A patch of protein surface that mixes methionine, valine and aromatic rings with polar and charged groups poses an awkward problem: a binder has to cover the greasy parts without stranding the polar ones away from water. Here that patch belonged to PTS sugar transporter subunit IIA from Allobaculum, and the binder was a nanobody. All structures and binding effects below were computed, not measured in a laboratory.

Target: MKPNFKRKERRTPDRRLYAPVSGRTIPLNLVSDPVYAARMYGEGIALEPAEDLICAPSAGTLCLISSSCHAFGLETEAGEKVYVHVGFGTSELRGKGFEVLASEGSKVKCGQPILRLDRKFFEMRGTDLTTLMVIPASRIGDYKIMESDSAQAGKTPLMERKA

Starting nanobody: QVQLQESGGGVVGPGGSLRLACAFSGRTISLFIMAWFRQTPGEERDFVAAINGDGSRISYGDFVEGRFTITRDNAKNTVNLQMNFLKPEDTADYYCAAIPEVEPISDFKYWGQGTQVTVSS

A model of the two together, with the target as the first chain:
């Protein structure tokens, strides 16, 4: 007989947040925007993108895609709201350079592509594509930060909520 | 719609003090990070200070060196910048700015029109 009902039991939700884009991490306090650097938007980490896909840092619900397509918000299965913001000054481009690959309100898997960057468009403009991942509800010390010289989108853990 | 209005600028001698105020309207101020920036002619805006919605996070630009204090009064919808021990180098237009705290997906920062601070030598 197959008591296969037991295999459907999942572990507790993964408490880690994974790289939203492949590239080198930048400590949040070193980004050029002083509001993010001062952790006014909570704890987080940034990355220099090496590839053109911006992905979900966790499984969850995609609760917001900005009207300018440069940022999105995700509610994780653990109930944390995480925001990914691509570049500086990119909201002023009114969606140019971005392709939206997922629908607001949908459930997404960790590593699922959400945005695609037209890197030639941004390179021609000299756009700073530094990508930020922040948790506004967090306080200093809530997360362990795991830096990497070569993070892989959806695979490299960058942040883990402490117990 | 969010609107910001600075006041309290003026002329003061070196070592003097000024208190800038920023009146916030249109939405609930406690939902915003409030900040001060300054700008001299021909230069980019410099970060002066920021304070988050409940006041638990405060940051200052390096040049402040403990001389300025940012505070907020959410009941009165105001943010203030107390500036002490002013130097000629502090002469600039000072701008209040607001950024939504819980939705950091907007690049839009709301700006006031600025208030002039002149420290005459």
């Amino acid at each position: 007989m197959k008591p296969n009902f037991k295999r459907k039991e999942r572990r507790t939700p993964d408490r880690r947040l994974y790289a939203p884009v492949s590239g080198r991490t930048i400590p949040l306090n070193l980004v050029s925007d002083p509001v993010y650097a001062a952790r006014m938007y909570g704890e987080g980490i940034a990355l220099e993108p090496a590839e053109d896909l911006i992905c979900a840092p966790s499984a969850g619900t995609l609760c917001l895609i900005s009207s300018s397509c440069h940022a999105f918000g995700l509610e994780t299965e653990a109930g944390e709201k995480v925001y990914v913001h691509v570049g500086f000054g990119t909201s002023e481009l009114r969606g140019k350079g971005f392709e939206v690959l997922a629908s607001e309100g949908s459930k997404v898997k960790c590593g699922q592509p959400i945005l695609r960057l037209d890197r030639k468009f941004f390179e021609m403009r000299g756009t700073d594509l530094t990508t930020l991942m922040v948790i506004p509800a967090s306080r200093i010390g809530d997360y362990k930060i795991m830096e990497s010289d070569s993070a892989q989108a959806g695979k490299t853990p960058l942040m883990e909520r402490k117990a | 719609q969010v609107q910001l209005q600075e006041s309290g600028g003026g002329v003061v001698g070196p070592g003097g003090s000024l208190r800038l105020a920023c009146a916030f309207s249109g939405r609930t101020i406690s939902l915003f990070i409030m900040a001060w920036f300054r700008q001299t002619p021909g230069e980019e805006r410099d970060f002066v200070a920021a304070i988050n919605g409940d006041g638990s996070r405060i940051s200052y630009g390096d040049f402040v060196e403990g001389r300025f204090t940012i505070t907020r009064d959410n009941a009165k919808n105001t943010v203030n910048l107390q500036m002490n021990f002013l130097k000629p180098e502090d002469t600039a237009d000072y701008y209040c700015a607001a950024i939504p705290e819980v939705e950091p997906i907007s690049d839009f920062k709301y700006w006031g029109q600025g208030t002039q601070v002149t420290v005459s030598s």

Numbering runs sequentially along each chain, not by an antibody scheme, and residues are the nanobody's unless assigned to the target. Each design was built from the best so far, the baseline, and compared with it.

## Design 1: positions 104 and 107

Changing P to I at position 104 and D to I at 107, both in CDR3, shifted predicted binding sharply for the worse. P104 had nestled among the target's Y36, Y41, Y83, V134 and P136, while D107 hydrogen-bonded to target H85, S91 and nearby backbone. Isoleucine offers neither proline's rigid ring nor aspartate's oxygens, and the variant could not be placed reliably.

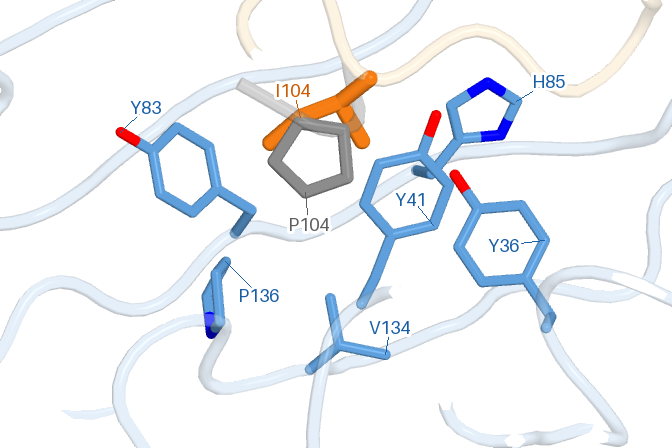
P to I at 104 among target Y36, Y41 and Y83, with the old side chain gray, the new one orange and target residues blue. Throughout, dashed lines are the polar contacts of just the one model drawn; the text goes by what most predictions agree on, which may be fewer bonds.

## Design 2: positions 57 and 99

Following R to K at position 57 in CDR2 and I to N at 99 in CDR3, the complex showed greatly improved predicted binding. R57 had hydrogen-bonded to the target backbone at M40 and S138; lysine reached that of R39 instead, still resting against M40. Position 99 traded a greasy contact with target V35 for a hydrogen bond to Y41, a natural partner for an amide. Either change could have helped, and both entered the baseline.

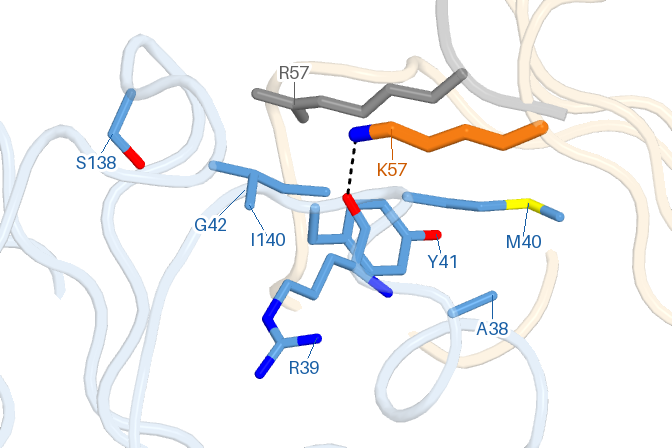
R to K at 57 beside target R39, M40 and S138.

## Design 3: positions 58 and 101

With I to A at position 58 in CDR2 and E to I at 101 in CDR3, modelled binding weakened greatly. Both positions only grazed the target, before and after. The damage may have been indirect, since K57 let go of target R39 and M40, and P104 stopped leaning on target Y36.

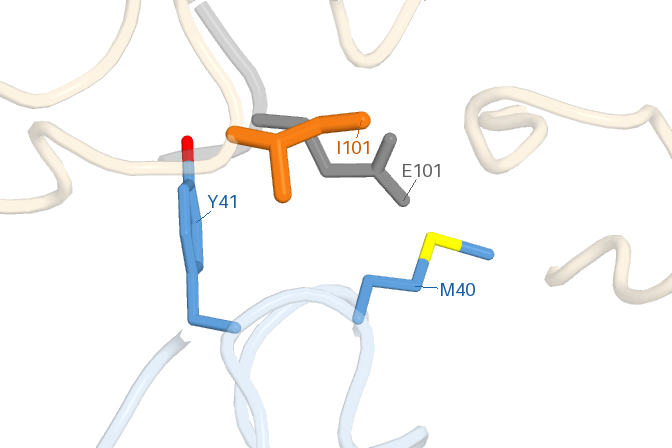
E to I at 101 near target M40 and Y41.

## Design 4: positions 101 and 104

In this binder, E to L at position 101 plus P to A at 104 severely reduced predicted binding. No dependable binding arrangement emerged. Alanine would fill less of proline's tyrosine-lined niche and loosen the loop, though losing the peripheral E101 may also have mattered.

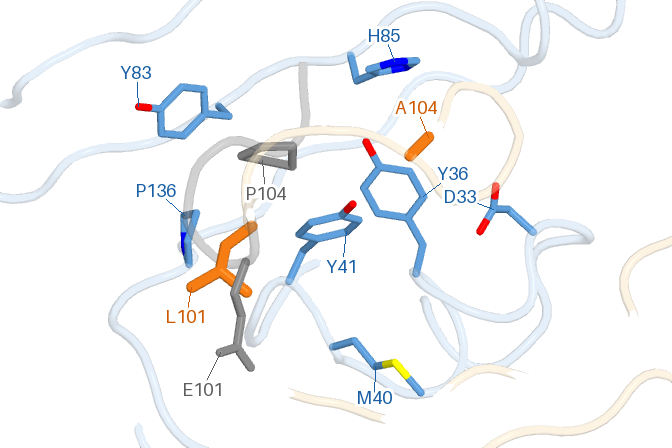
P to A at 104 and E to L at 101, laid onto the earlier pose near target Y36, Y41 and Y83.

## Design 5: position 100

P to Y at position 100, placed in the baseline's CDR3, made computed binding far less favorable. Proline had only brushed target Y41, and tyrosine found no lasting partner. The nanobody shifted, bringing E101 and V102 against the target but breaking the hydrogen bonds from N99 to target Y41 and from P104 to target Y36. P100 probably served to shape the loop.

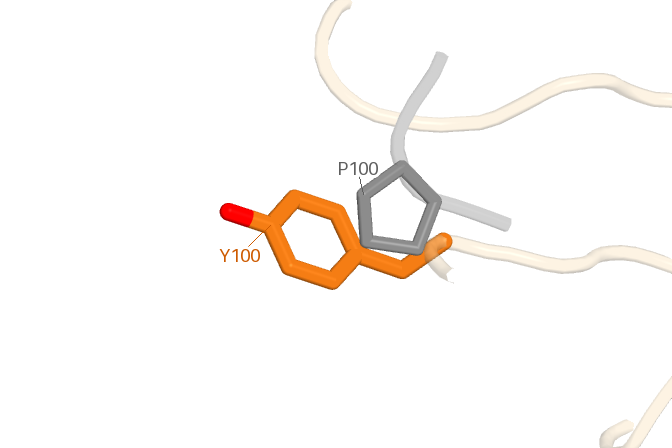
P to Y at 100, with no target residue close enough to draw.

## Design 6: positions 52 and 104

After N to K at position 52 in CDR2 and P to K at 104, predicted binding was badly impaired. N52 had lain against target M40, and P104 among the target's tyrosines; the variant's placement was uncertain. Burying a long, charged lysine in either spot would probably be costly.

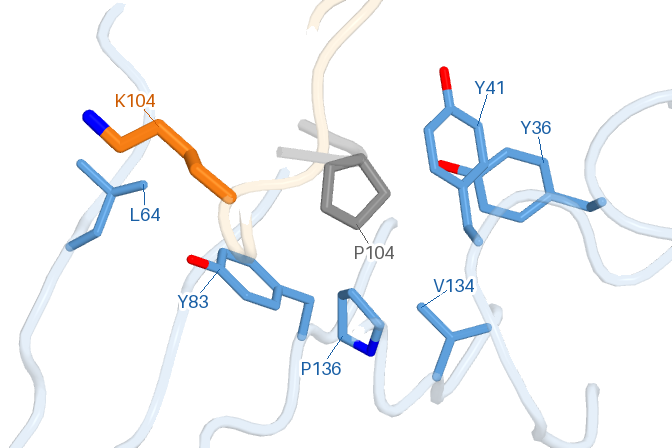
P to K at 104, laid onto the earlier pose among target Y36, Y41 and Y83.

## Design 7: positions 99 and 104

With N to K at position 99 and P to A at 104, expected binding fell steeply. The changes removed the amide that bonded to target Y41 and the ring that sat beside it, leaving no trustworthy model of the complex. Their effects could not be separated.

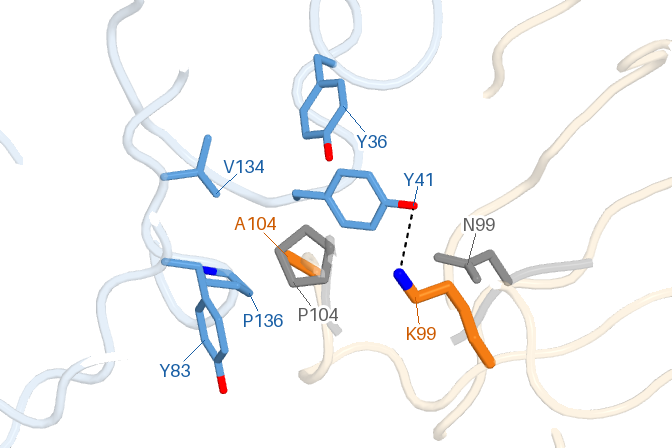
P to A at 104 and N to K at 99 near target Y36, Y41 and Y83.

## Design 8: positions 99 and 107

Changing N to V at position 99 and D to L at 107 greatly reduced modelled binding. In the baseline, D107 sat near the target's like-charged D33 and E92, and leucine replaced that apparent repulsion with contacts to target D33 and F88. But valine could not hydrogen-bond to target Y41, which may have outweighed any relief. Position 107 may also prefer a polar group.

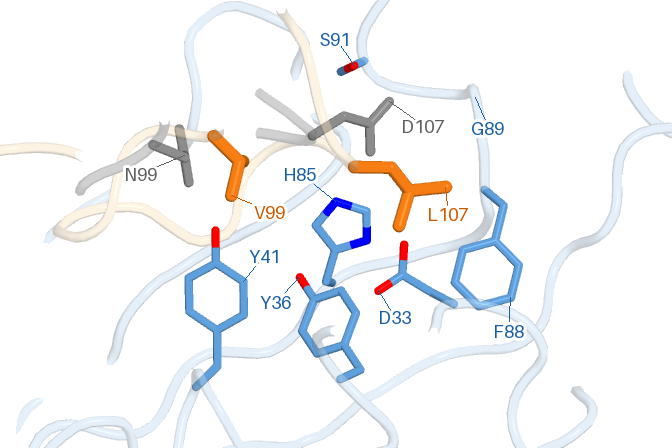
D to L at 107 and N to V at 99 near target D33, Y41 and F88.

## Design 9: positions 33 and 59

I to M at position 33 in CDR1 and S to W at 59 in CDR2 shifted predicted binding far in the wrong direction. I33 had covered target V35, M40 and Y41, while S59 skimmed target P34, A38 and M40. No convincing complex was found, perhaps because flexible methionine fitted less well or tryptophan lacked room.

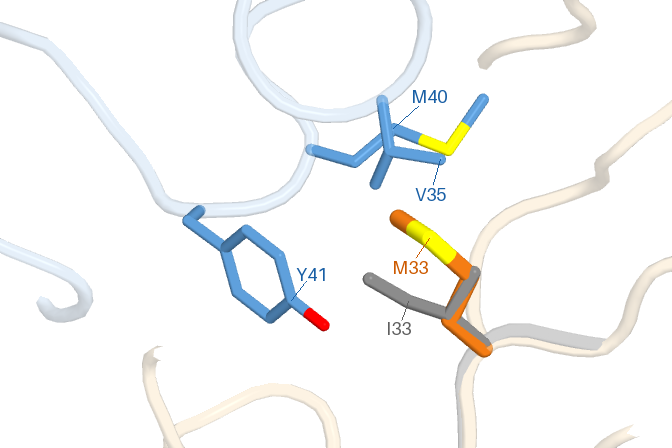
I to M at 33, laid onto the earlier pose against target V35, M40 and Y41.

## Design 10: position 50

Following A to S at position 50 in CDR2, the complex showed much poorer predicted binding. Alanine's methyl group had pressed against target M40, whereas serine hardly reached it or V35. This lone change suggests that even a small hydroxyl is unwelcome beside that greasy surface.

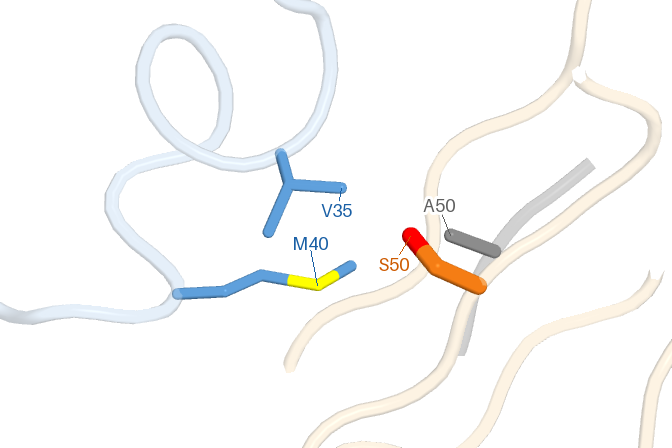
A to S at 50 beside target V35 and M40.

## Design 11: positions 50 and 105

With A to S at position 50 and I to V at 105 in CDR3, computed binding weakened sharply. This time serine stayed against target M40, and valine kept isoleucine's contacts with target L64, H70, A71 and Y83. The contacts did not explain the loss, although serine alone had already proved costly.

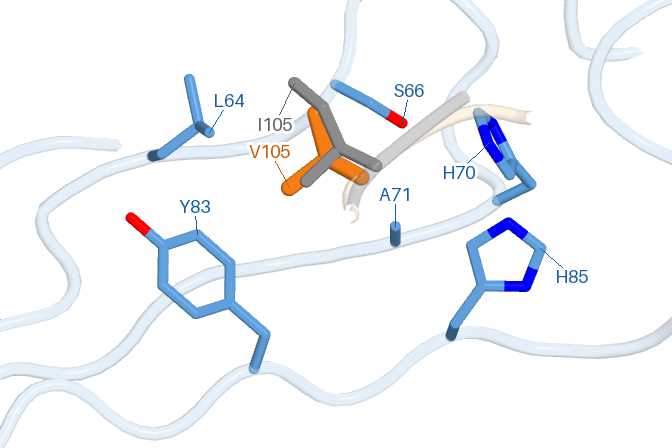
I to V at 105 near target L64, H70, A71 and Y83.

## Design 12: positions 57 and 101

In this binder, K to R at position 57 with E to I at 101 strongly reduced predicted binding. Arginine still touched target M40 but lost lysine's bond to the R39 backbone. I101 gained contact with target P136, yet I33, P104 and I105 each gave up some of their hold. As in design 3, isoleucine at 101 coincided with P104's ring leaving target Y36, hinting at a disturbed loop.

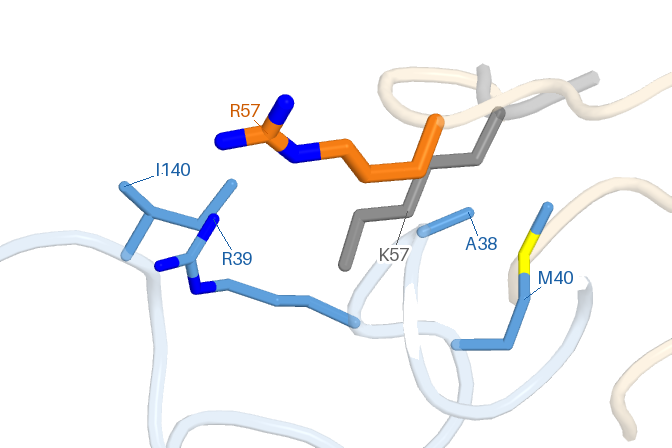
K to R at 57 beside target R39, M40 and I140.

## Design 13: position 58

I to Q at position 58 left predicted binding about where it was. Both side chains merely brushed target M40, so polarity seemed to matter little here. The baseline kept isoleucine.

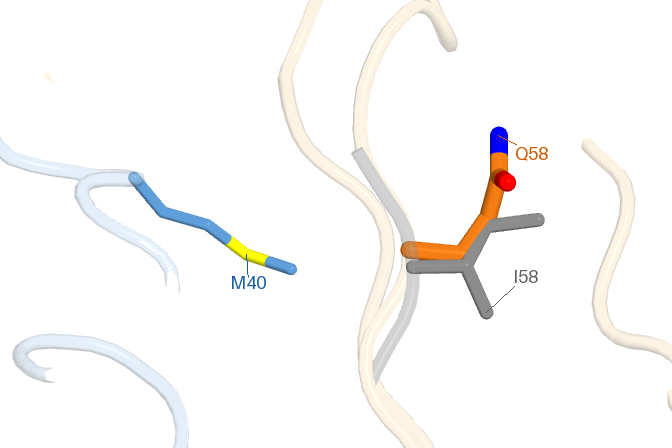
I to Q at 58 near target M40.

## Design 14: positions 52 and 106

Following N to S at position 52 and S to E at 106 in CDR3, the modelled complex showed improved binding. The smaller S52 preserved the contact with target M40. Position 106 stayed on the fringe, near target Y41 and S91 instead of Y41 and H70. K57 lost its bond to target R39 and P104 its contact with target V134, so the contacts gave no clear reason for the gain. Both changes were carried forward.

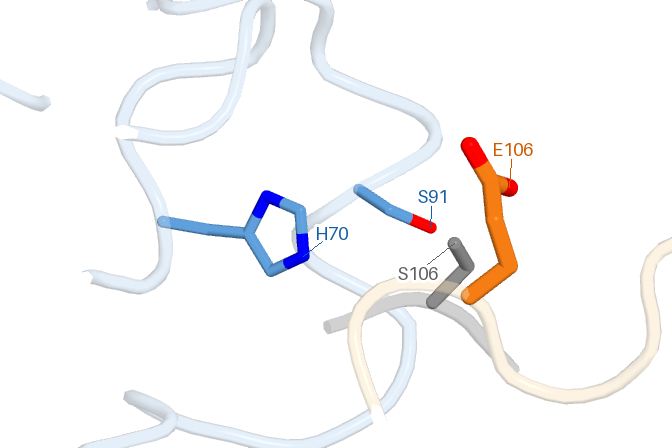
S to E at 106 near target H70 and S91.

## Design 15: positions 59 and 105

With S to K at position 59 and I to P at 105, predicted binding weakened greatly. Lysine settled against target P34 and A38, while S52 slipped off target M40. Proline touched target Y41 but abandoned L64, S66, A71, Y83 and the backbone bond to H70. Its restricted backbone, which cannot donate a hydrogen bond, may have suited this spot poorly.

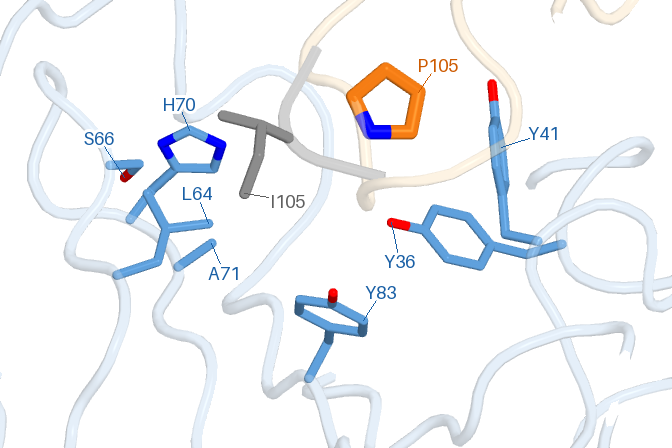
I to P at 105 among target Y41, L64, H70 and Y83.

## Design 16: position 105

In this binder, I to S at position 105 boosted predicted binding. Serine also left isoleucine's partners around target L64 and H70, but its backbone hydrogen-bonded to target Y36 and Y41. P104 switched its own backbone bond from target Y36 to Y83 and regained V134, while E106 met target F88. A small residue apparently let the loop reseat against the tyrosines, and the change was kept.

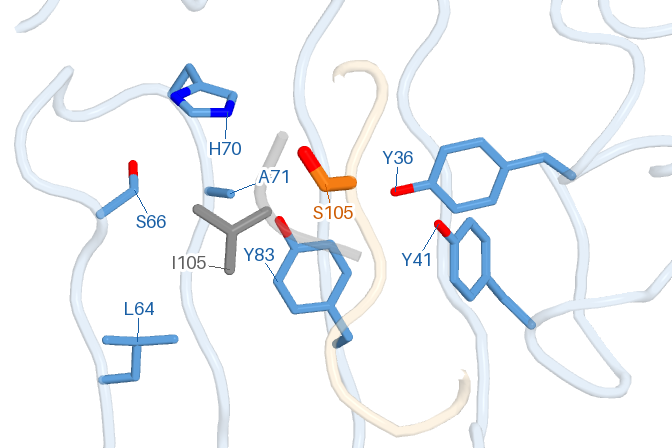
I to S at 105 among target Y36, Y41, H70 and Y83.

## What this target wants

Design 16 was the best overall, carrying S52, K57, N99, S105 and E106. Its interface was modelled with confidence, and its predicted binding was far better than at the start.

Final nanobody: QVQLQESGGGVVGPGGSLRLACAFSGRTISLFIMAWFRQTPGEERDFVAAISGDGSKISYGDFVEGRFTITRDNAKNTVNLQMNFLKPEDTADYYCAANPEVEPSEDFKYWGQGTQVTVSS

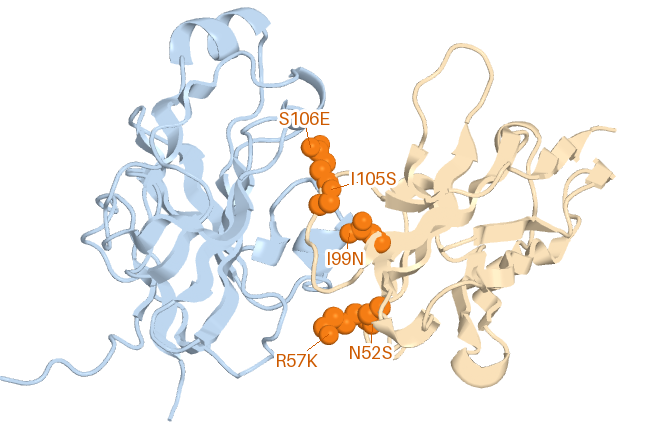
The final complex, with the target pale blue, the binder pale orange and side chains that differ from the start as orange spheres.

The predictions favored a snug cover over the target's V35 and M40: nonpolar I33 and tiny A50, flanked by S52, K57 and F108. At the target's tyrosines, they favored an amide at 99, a proline ring at 104 and a small residue with an available backbone at 105, with P100 probably shaping the loop. Acidic E106 and D107 supplied hydrogen bonds to target G89 and S91.

They argued most directly against a hydroxyl at 50 and a bulky aromatic at 100. Replacing P104, making 101 or 107 greasy, and putting proline at 105 also look best avoided, though each was tried only alongside another change.